Substitutions in a nanobody designed against excisionase

Target, excisionase: MKVTNDQLEKIARLIVGIAAVPEFSNKKIPTSLVAKIYGKSESWVRNGIIEGWLPIGHGTCSENRRNVYVSPKKLWEDTGYVWQGVVDM

Starting nanobody (the binder), numbered sequentially along its chain: QVQLVESGGGLVRPGGSLRLSCAASGSTSGIFLMGWYRQAPGKQRELVARIFSLDETDYADSVKGRFTISRDNAKNAVYLQMNSLKPEDTAVYYCNARDSDGGLRDYWGQGTQVTVSS

This is the structural model for those sequences.
Amino acid sequence: MKVTNDQLEKIARLIVGIAAVPEFSNKKIPTSLVAKIYGKSESWVRNGIIEGWLPIGHGTCSENRRNVYVSPKKLWEDTGYVWQGVVDM
Amino acid sequence: QVQLVESGGGLVRPGGSLRLSCAASGSTSGIFLMGWYRQAPGKQRELVARIFSLDETDYADSVKGRFTISRDNAKNAVYLQMNSLKPEDTAVYYCNARDSDGGLRDYWGQGTQVTVSS
Repeated sequence: MKVTNDQLEKIARLIVGIAAVPEFSNKKIPTSLVAKIYGKSESWVRNGIIEGWLPIGHGTCSENRRNVYVSPKKLWEDTGYVWQGVVDM
Repeated sequence: QVQLVESGGGLVRPGGSLRLSCAASGSTSGIFLMGWYRQAPGKQRELVARIFSLDETDYADSVKGRFTISRDNAKNAVYLQMNSLKPEDTAVYYCNARDSDGGLRDYWGQGTQVTVSS
């Protein structure tokens, strides 16, 4: 069987949740970036995470605010996006 | 850098079909999302269809059931099969690729004209 380097890379991406997970930055993922990735509002992101229909994170304890934590691994599992700690334009 | 080359646009009668192609070249390993947007004269650019690297797809409501996005991973290419075309589908169609390398980068093709007219 002849498999190109491109095919090997794509096969690895398809099984990445089982075999290999990319290295992610320890920096906090901003909800504004997540919103851009999905093409939605930040409110959509926060509501989805807190209400459970967007399973990429969880709500955090905050006074009257709907704050969220976004898991780099779960975001990547859902979208393929690899968080490298850069929000850049 | 990523370069996107679109093809397959043209003039077609209502009810007809077209297949758009977009090939990505260059540093493509970070691309996680490819899709098609369109812009009609005097209107804002709007999403038509997109496909994530794990094959999840998303369609505008106006094209559901008529358009199908697909991908050939070996060629780094995405295709838009457009069936049952209507005059309101007339627009310039742009290929978009989104790359996680360097944060979040968008790459755009030059656009291909689709005209649906009797």

All structures and binding effects were computed rather than measured, and they may be mistaken.

1. The L104V mutant was predicted to be a weaker binder than the starting design, which remained the incumbent. Binder Leu104, in CDR3, had rested against target Leu33, Lys36, Ile37 and Tyr81. With valine, no reliable complex was obtained. Valine is shorter and branches closer to the backbone, so it may have been unable to reach across this largely nonpolar patch.

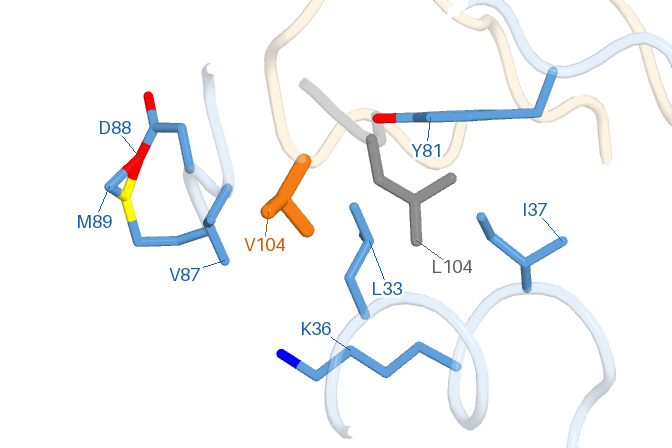
L104V overlaid on the earlier pose near target Leu33, Lys36, Ile37 and Tyr81, with the old side chain gray, the new one orange and target residues blue. Dashes in these pictures mark polar contacts in a single prediction; the description keeps to bonds found in a majority of the models.

2. In simulations of the complex, R98K was predicted to bind more favorably than the incumbent and replaced it. Binder Arg98, in CDR3, had donated a hydrogen bond to the backbone of target Lys36, whereas Lys98 only grazed that residue. The contacts did not explain the gain, although lysine kept the positive charge in a slimmer side chain that may have been easier to accommodate.

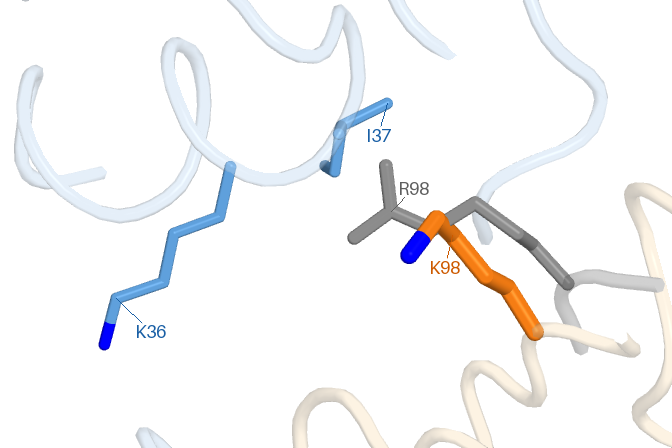
R98K beside target Lys36 and Ile37.

3. The predicted effect of F52S/E56R was stronger binding, and this mutant became the incumbent. In CDR2, binder Ser52 kept the contact that Phe52 had made with target Thr79. Binder Glu56 had had no steady partner, but Arg56 lay against target Asp78 and formed a salt bridge with it. Binder Leu54 also gained contact with target Trp76, and binder Lys98 with target Ile37. Charge complementarity and a closer fit around the small serine were both plausible causes, and their contributions could not be separated.

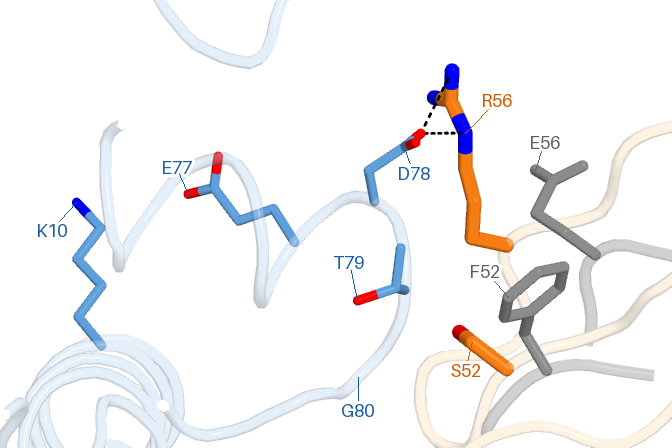
F52S/E56R with target Lys10, Glu77, Asp78, Thr79 and Gly80.

4. Relative to the incumbent, F32Y was expected to bind worse and was not kept. Binder Phe32, in CDR1, had touched target Ile37, Gly80 and Tyr81; tyrosine retained only the last two. Binder Ser100 gained contact with target Val82, but binder Arg50, Ser52 and Arg56 lost interactions with target Tyr38, Thr79 and Asp78, respectively. The added hydroxyl may have fitted poorly at this nonpolar site and shifted the neighboring CDR2 surface.

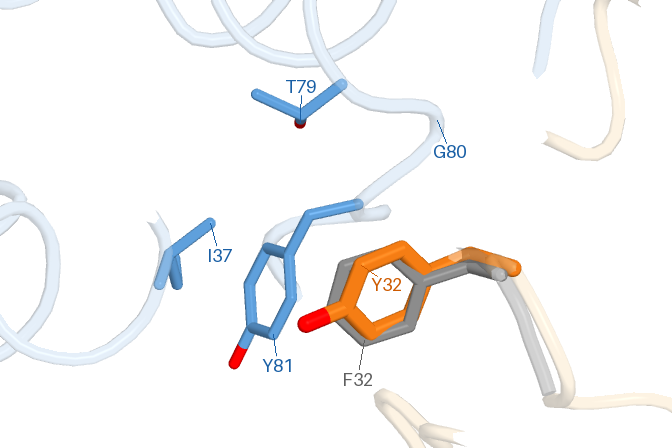
F32Y with target Ile37, Thr79, Gly80 and Tyr81.

5. The F32R/L33V mutant was predicted to be a much weaker binder than the incumbent and was discarded. Binder Phe32 had sat against target Ile37, Gly80 and Tyr81, while its CDR1 neighbor, binder Leu33, had only brushed target Ile37 and Thr79. The mutant could not be placed reliably on the target. Exchanging an aromatic ring for a charged group at a nonpolar contact was a plausible cause, but the valine may also have contributed.

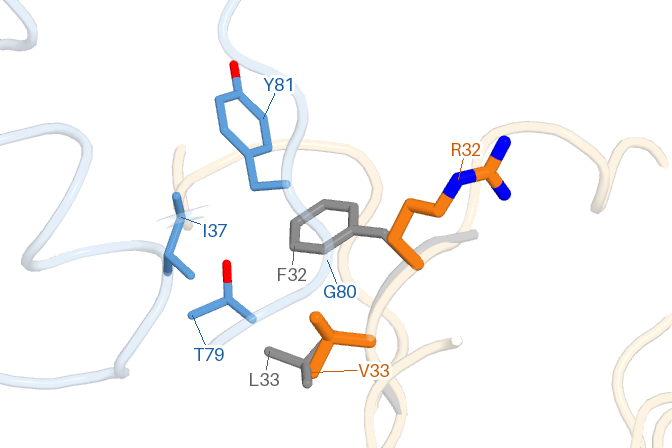
F32R/L33V overlaid on the earlier pose, with target Ile37, Thr79, Gly80 and Tyr81.

6. In simulations, F32V/L104G was computed to bind far less favorably than the incumbent, which was retained. Binder Phe32 and Leu104 had both contacted target Ile37 and Tyr81, and the mutant had no well-defined binding position. Valine offers less surface than a phenyl ring and glycine has no side chain, so together they probably stripped much of the hydrophobic cover from this patch.

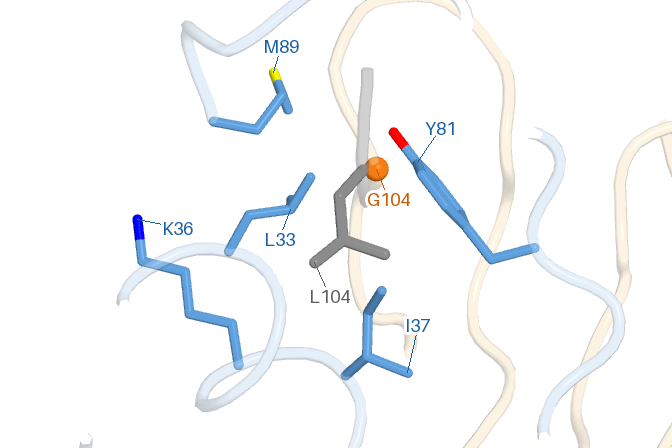
L104G, from the double mutant, overlaid on the earlier pose near target Leu33, Lys36, Ile37, Tyr81 and Met89.

7. The expected effect of R56N/G102M was binding that was neither stronger nor weaker, and the incumbent stood. Binder Asn56 gave up the arginine's packing and salt bridge with target Asp78 but hydrogen-bonded to the backbone of target Glu77. In CDR3, binder Gly102 had skimmed target Val86 and Asp88, and methionine added only a marginal contact with target Met89. The salt bridge therefore appeared replaceable, although opposing effects of the two substitutions could not be excluded.

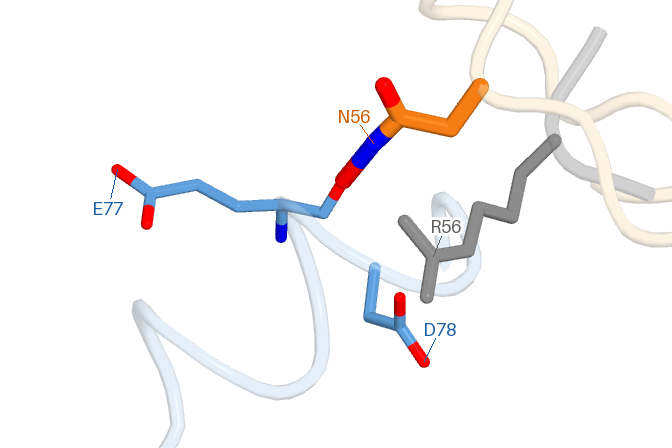
R56N, from the double mutant, with target Glu77 and Asp78.

8. Relative to the incumbent, F32W/S52K was predicted to bind far worse and was dropped. No dependable model showed what replaced the contacts of binder Phe32 with target Ile37, Gly80 and Tyr81, or of binder Ser52 with target Thr79. Both substitutions added bulk against adjoining parts of the target, so crowding was a reasonable inference, though neither could be blamed individually.

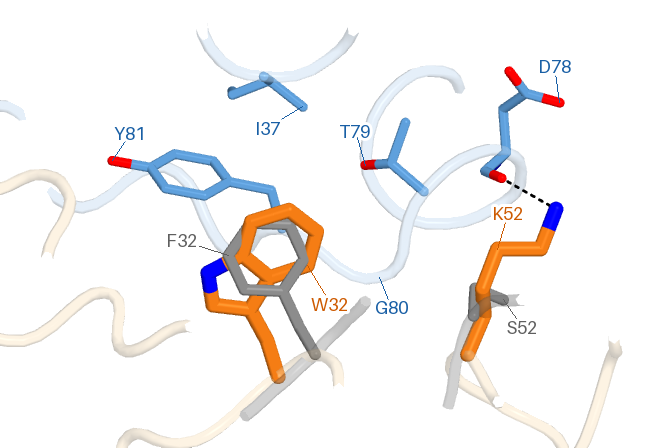
F32W/S52K with target Ile37, Asp78, Thr79, Gly80 and Tyr81.

9. The S52V mutant was predicted to be a much weaker binder than the incumbent and was not adopted. Like serine, binder Val52 touched target Thr79. Binder Phe32 also came into contact with Thr79, while binder Leu54 lost its contact with target Glu77. These modest changes did not account for so large a penalty. Valine's branched shape or its lack of a hydroxyl may have disturbed the seating of CDR2.

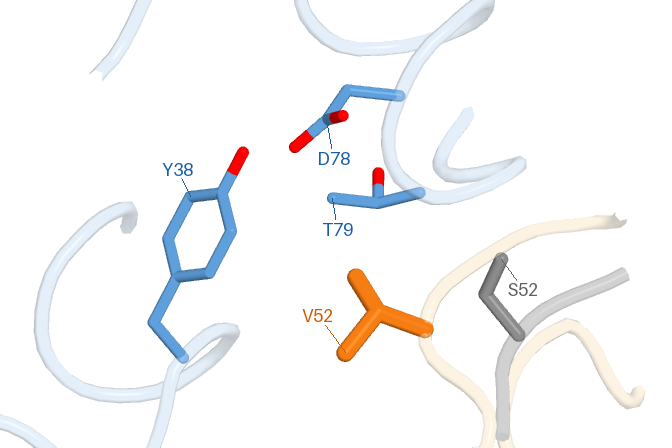
S52V with the earlier binder overlaid on the new pose, near target Tyr38, Asp78 and Thr79.

10. In simulations, F32N/S52M was predicted to bind far less favorably than the incumbent, which again stood. The mutant yielded no trustworthy complex. Asparagine put a small polar amide where the ring of binder Phe32 had met target Ile37, Gly80 and Tyr81, and methionine put a longer chain where binder Ser52 had met target Thr79. Lost hydrophobic surface, a poor fit beside Thr79, or both could have been responsible.

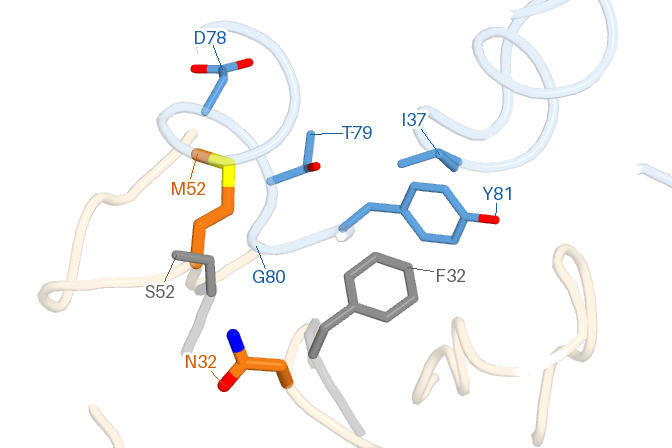
F32N/S52M overlaid on the earlier pose, with target Ile37, Asp78, Thr79, Gly80 and Tyr81.

11. The modelled effect of S53K/K98D was much weaker binding, and neither substitution was kept. Binder Ser53, in CDR2, had made only glancing contact with target Gly80. In the incumbent's model, binder Lys98 lay against target Ile37 and hydrogen-bonded to the backbone of target Lys36. The mutant's placement was uncertain. Aspartate is too short to mimic lysine and cannot donate to a backbone carbonyl, which may explain the loss, but Lys53 was not tested separately.

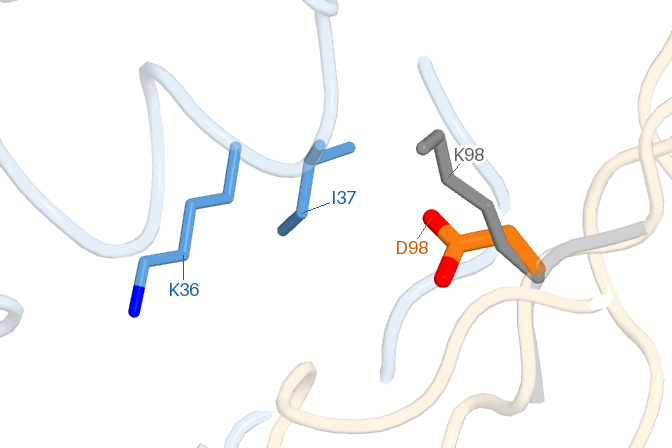
K98D, from the double mutant, overlaid on the earlier pose beside target Lys36 and Ile37.

12. Relative to the incumbent, S52N was expected to bind far worse and was set aside. Binder Asn52 preserved the contact with target Thr79 and added a hydrogen bond to the backbone of target Asp78, so the contacts did not explain the result. Together with S52V, it suggested that this CDR2 arrangement tolerated even a modest enlargement of Ser52 poorly, whether polar or nonpolar.

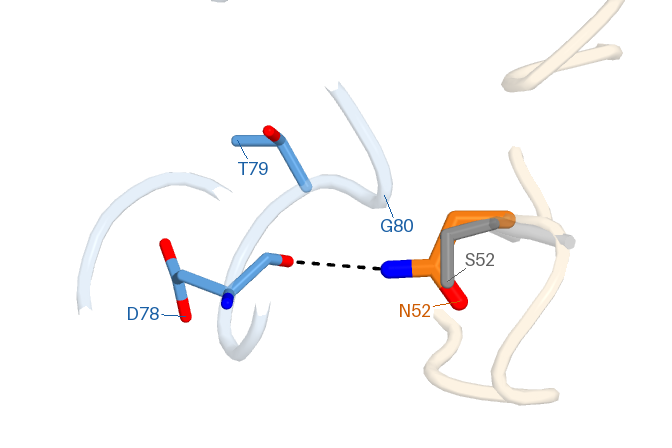
S52N with target Asp78, Thr79 and Gly80.

13. The F32Y/L104F mutant was predicted to be a weaker binder than the incumbent and was not carried forward. Here binder Tyr32 kept the contacts with target Ile37, Gly80 and Tyr81, while binder Phe104 touched target Lys36 and Ile37 but no longer target Leu33 or Tyr81. Binder Arg105 gained a salt bridge with target Asp88, but binder Arg50, Ser52 and Lys98 lost their packing against target Tyr38, Thr79 and Ile37, respectively. The larger side chains may have held those residues away. Since F32Y alone was also unfavorable, the effect of Phe104 remained unclear.

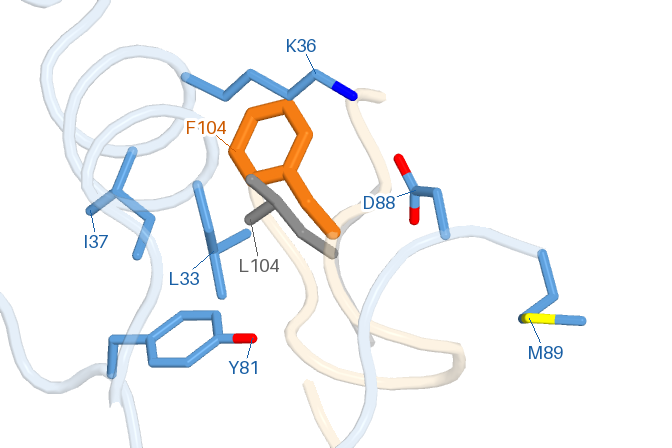
L104F, from the double mutant, with target Leu33, Lys36, Ile37, Tyr81, Asp88 and Met89.

14. In simulations, R50G was computed to bind less favorably than the incumbent, so arginine was retained. Binder Arg50, at the start of CDR2, had leaned on target Tyr38 and formed a salt bridge with target Asp78. Glycine made no lasting contact. The long, positively charged side chain apparently suited a site where an aromatic residue and a carboxylate were both within reach.

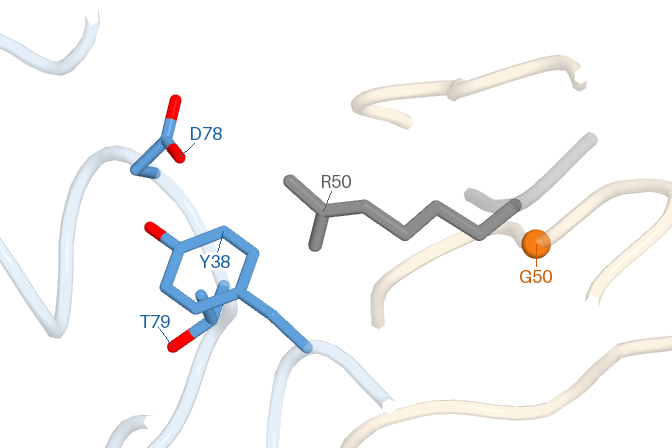
R50G with target Tyr38, Asp78 and Thr79.

15. The predicted effect of D99T/S100T was stronger binding, and this mutant became the incumbent. In the binder's CDR3, neither Asp99 nor Thr99 contacted the target steadily, and Thr100 rested on target Tyr81 as Ser100 had. The new interactions arose farther along the loop, where binder Gly102 formed a backbone-to-backbone hydrogen bond with target Asp88 and binder Arg105 formed a salt bridge with the same residue. The branched threonines may have favored a suitable loop shape, and removing Asp99 may have freed Arg105 or eased repulsion from Asp88. Neither substitution was tested alone.

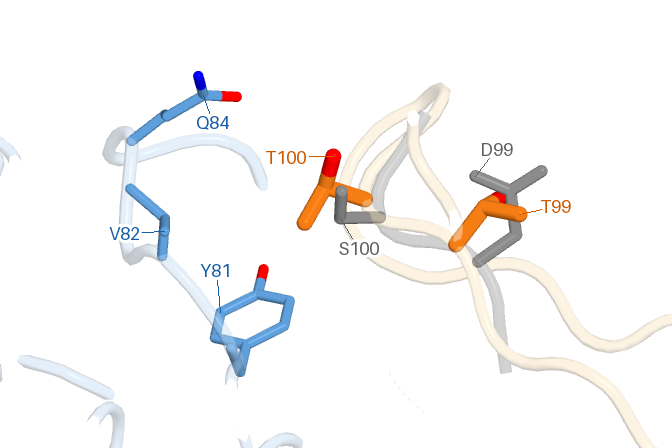
D99T/S100T with target Tyr81, Val82 and Gln84.

16. Relative to the incumbent, S53N was expected to bind about the same, and serine was kept. Both side chains at this CDR2 position made only slight contact with target Gly80. Binder position 53 thus seemed peripheral enough to accept the same serine-to-asparagine exchange that had been costly at position 52.

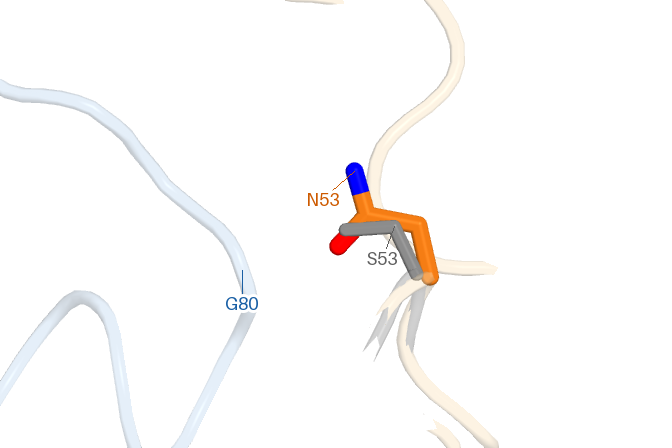
S53N beside target Gly80.

17. The S52N/G103S mutant was predicted to be a much weaker binder than the incumbent and was rejected. Binder Asn52 again touched target Thr79 and hydrogen-bonded to the backbone of target Asp78. In CDR3, the backbone of binder Gly103 had hydrogen-bonded to target Tyr81, whereas Ser103 lay against target Asp88 instead. Binder Gly102 and Arg105 lost their bonds to Asp88, and binder Phe32 lost contact with target Ile37. Serine may have altered a turn that relied on glycine's flexibility, but S52N alone had already carried a large penalty.

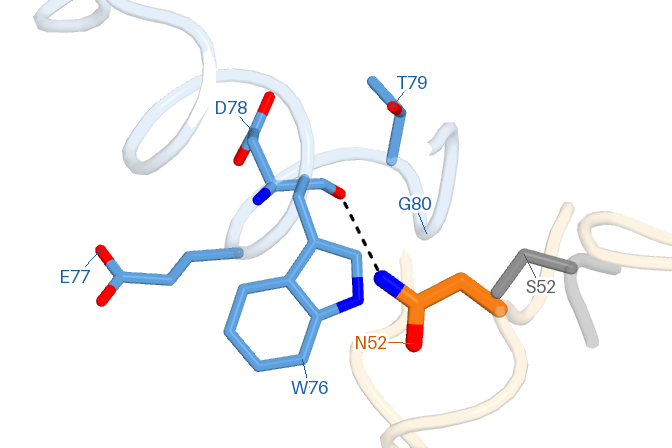
S52N, from the double mutant, with target Trp76, Glu77, Asp78, Thr79 and Gly80.

18. In simulations, F32Y, now made in the threonine-containing incumbent, was predicted to bind far less favorably and was not kept. Binder Tyr32 held target Gly80 and Tyr81 but lost Ile37. Binder Thr100 gained a hydrogen bond to target Gln84, while binder Arg50, Ser52 and Lys98 lost their packing against target Tyr38, Thr79 and Ile37, respectively. The losses at Arg50 and Ser52 occurred in every Tyr32 mutant, suggesting that the hydroxyl disturbed the fit beyond its own site.

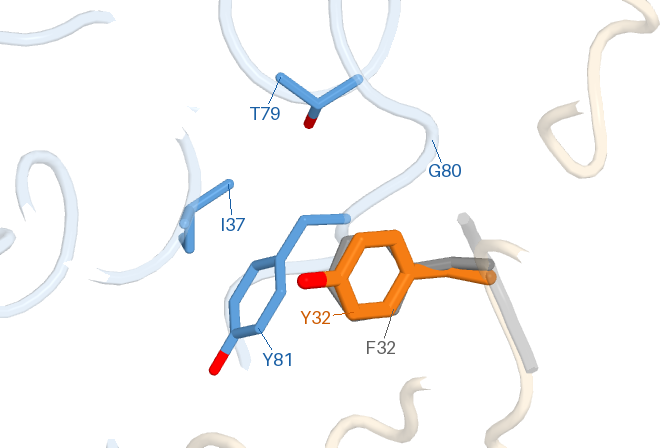
F32Y in the threonine-containing binder, with target Ile37, Thr79, Gly80 and Tyr81.

The best design carried F52S/E56R/R98K/D99T/S100T. It was predicted to bind far better than the starting nanobody, and its interface was modelled with moderate confidence.

Final sequence: QVQLVESGGGLVRPGGSLRLSCAASGSTSGIFLMGWYRQAPGKQRELVARISSLDRTDYADSVKGRFTISRDNAKNAVYLQMNSLKPEDTAVYYCNAKTTDGGLRDYWGQGTQVTVSS

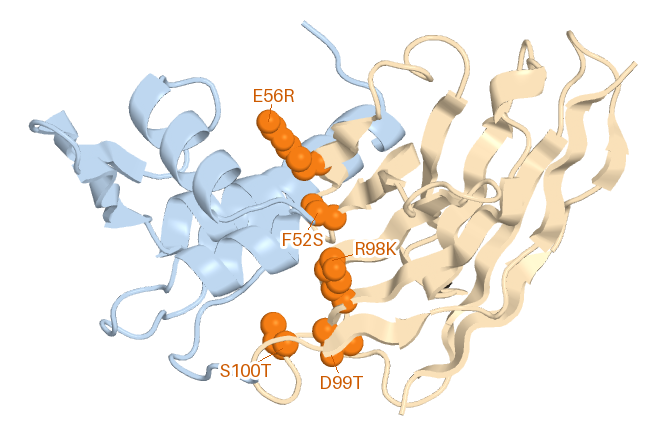
The whole final complex, with the target pale blue, the binder pale orange and side chains that differ from the start as orange spheres.

For this target, the predictions favored hydrophobic cover of the patch around target Leu33, Ile37 and Tyr81, supplied by phenylalanine at binder position 32 and leucine at 104. Along target residues 76 to 79, they favored a small serine at binder position 52, with Leu54 lying against target Trp76 and Glu77. Arginine was preferred over glycine at binder position 50, beside target Tyr38 and Asp78. Binder Arg56 paired with Asp78, although a mutant with asparagine there performed comparably. In CDR3, the predictions favored lysine at 98, next to target Lys36 and Ile37, and the threonine pair at 99 and 100, in a loop that presented the Gly103 backbone to target Tyr81 and both Gly102 and Arg105 to target Asp88.

The predictions argued against tyrosine at binder position 32, valine or asparagine at 52, glycine at 50 and valine at 104. Other replacements at 32, 52 and 104, along with Asp98 and Ser103, were disfavored only as parts of double mutants. An added hydrogen bond or salt bridge did not by itself signal better predicted binding, particularly when existing packing was lost.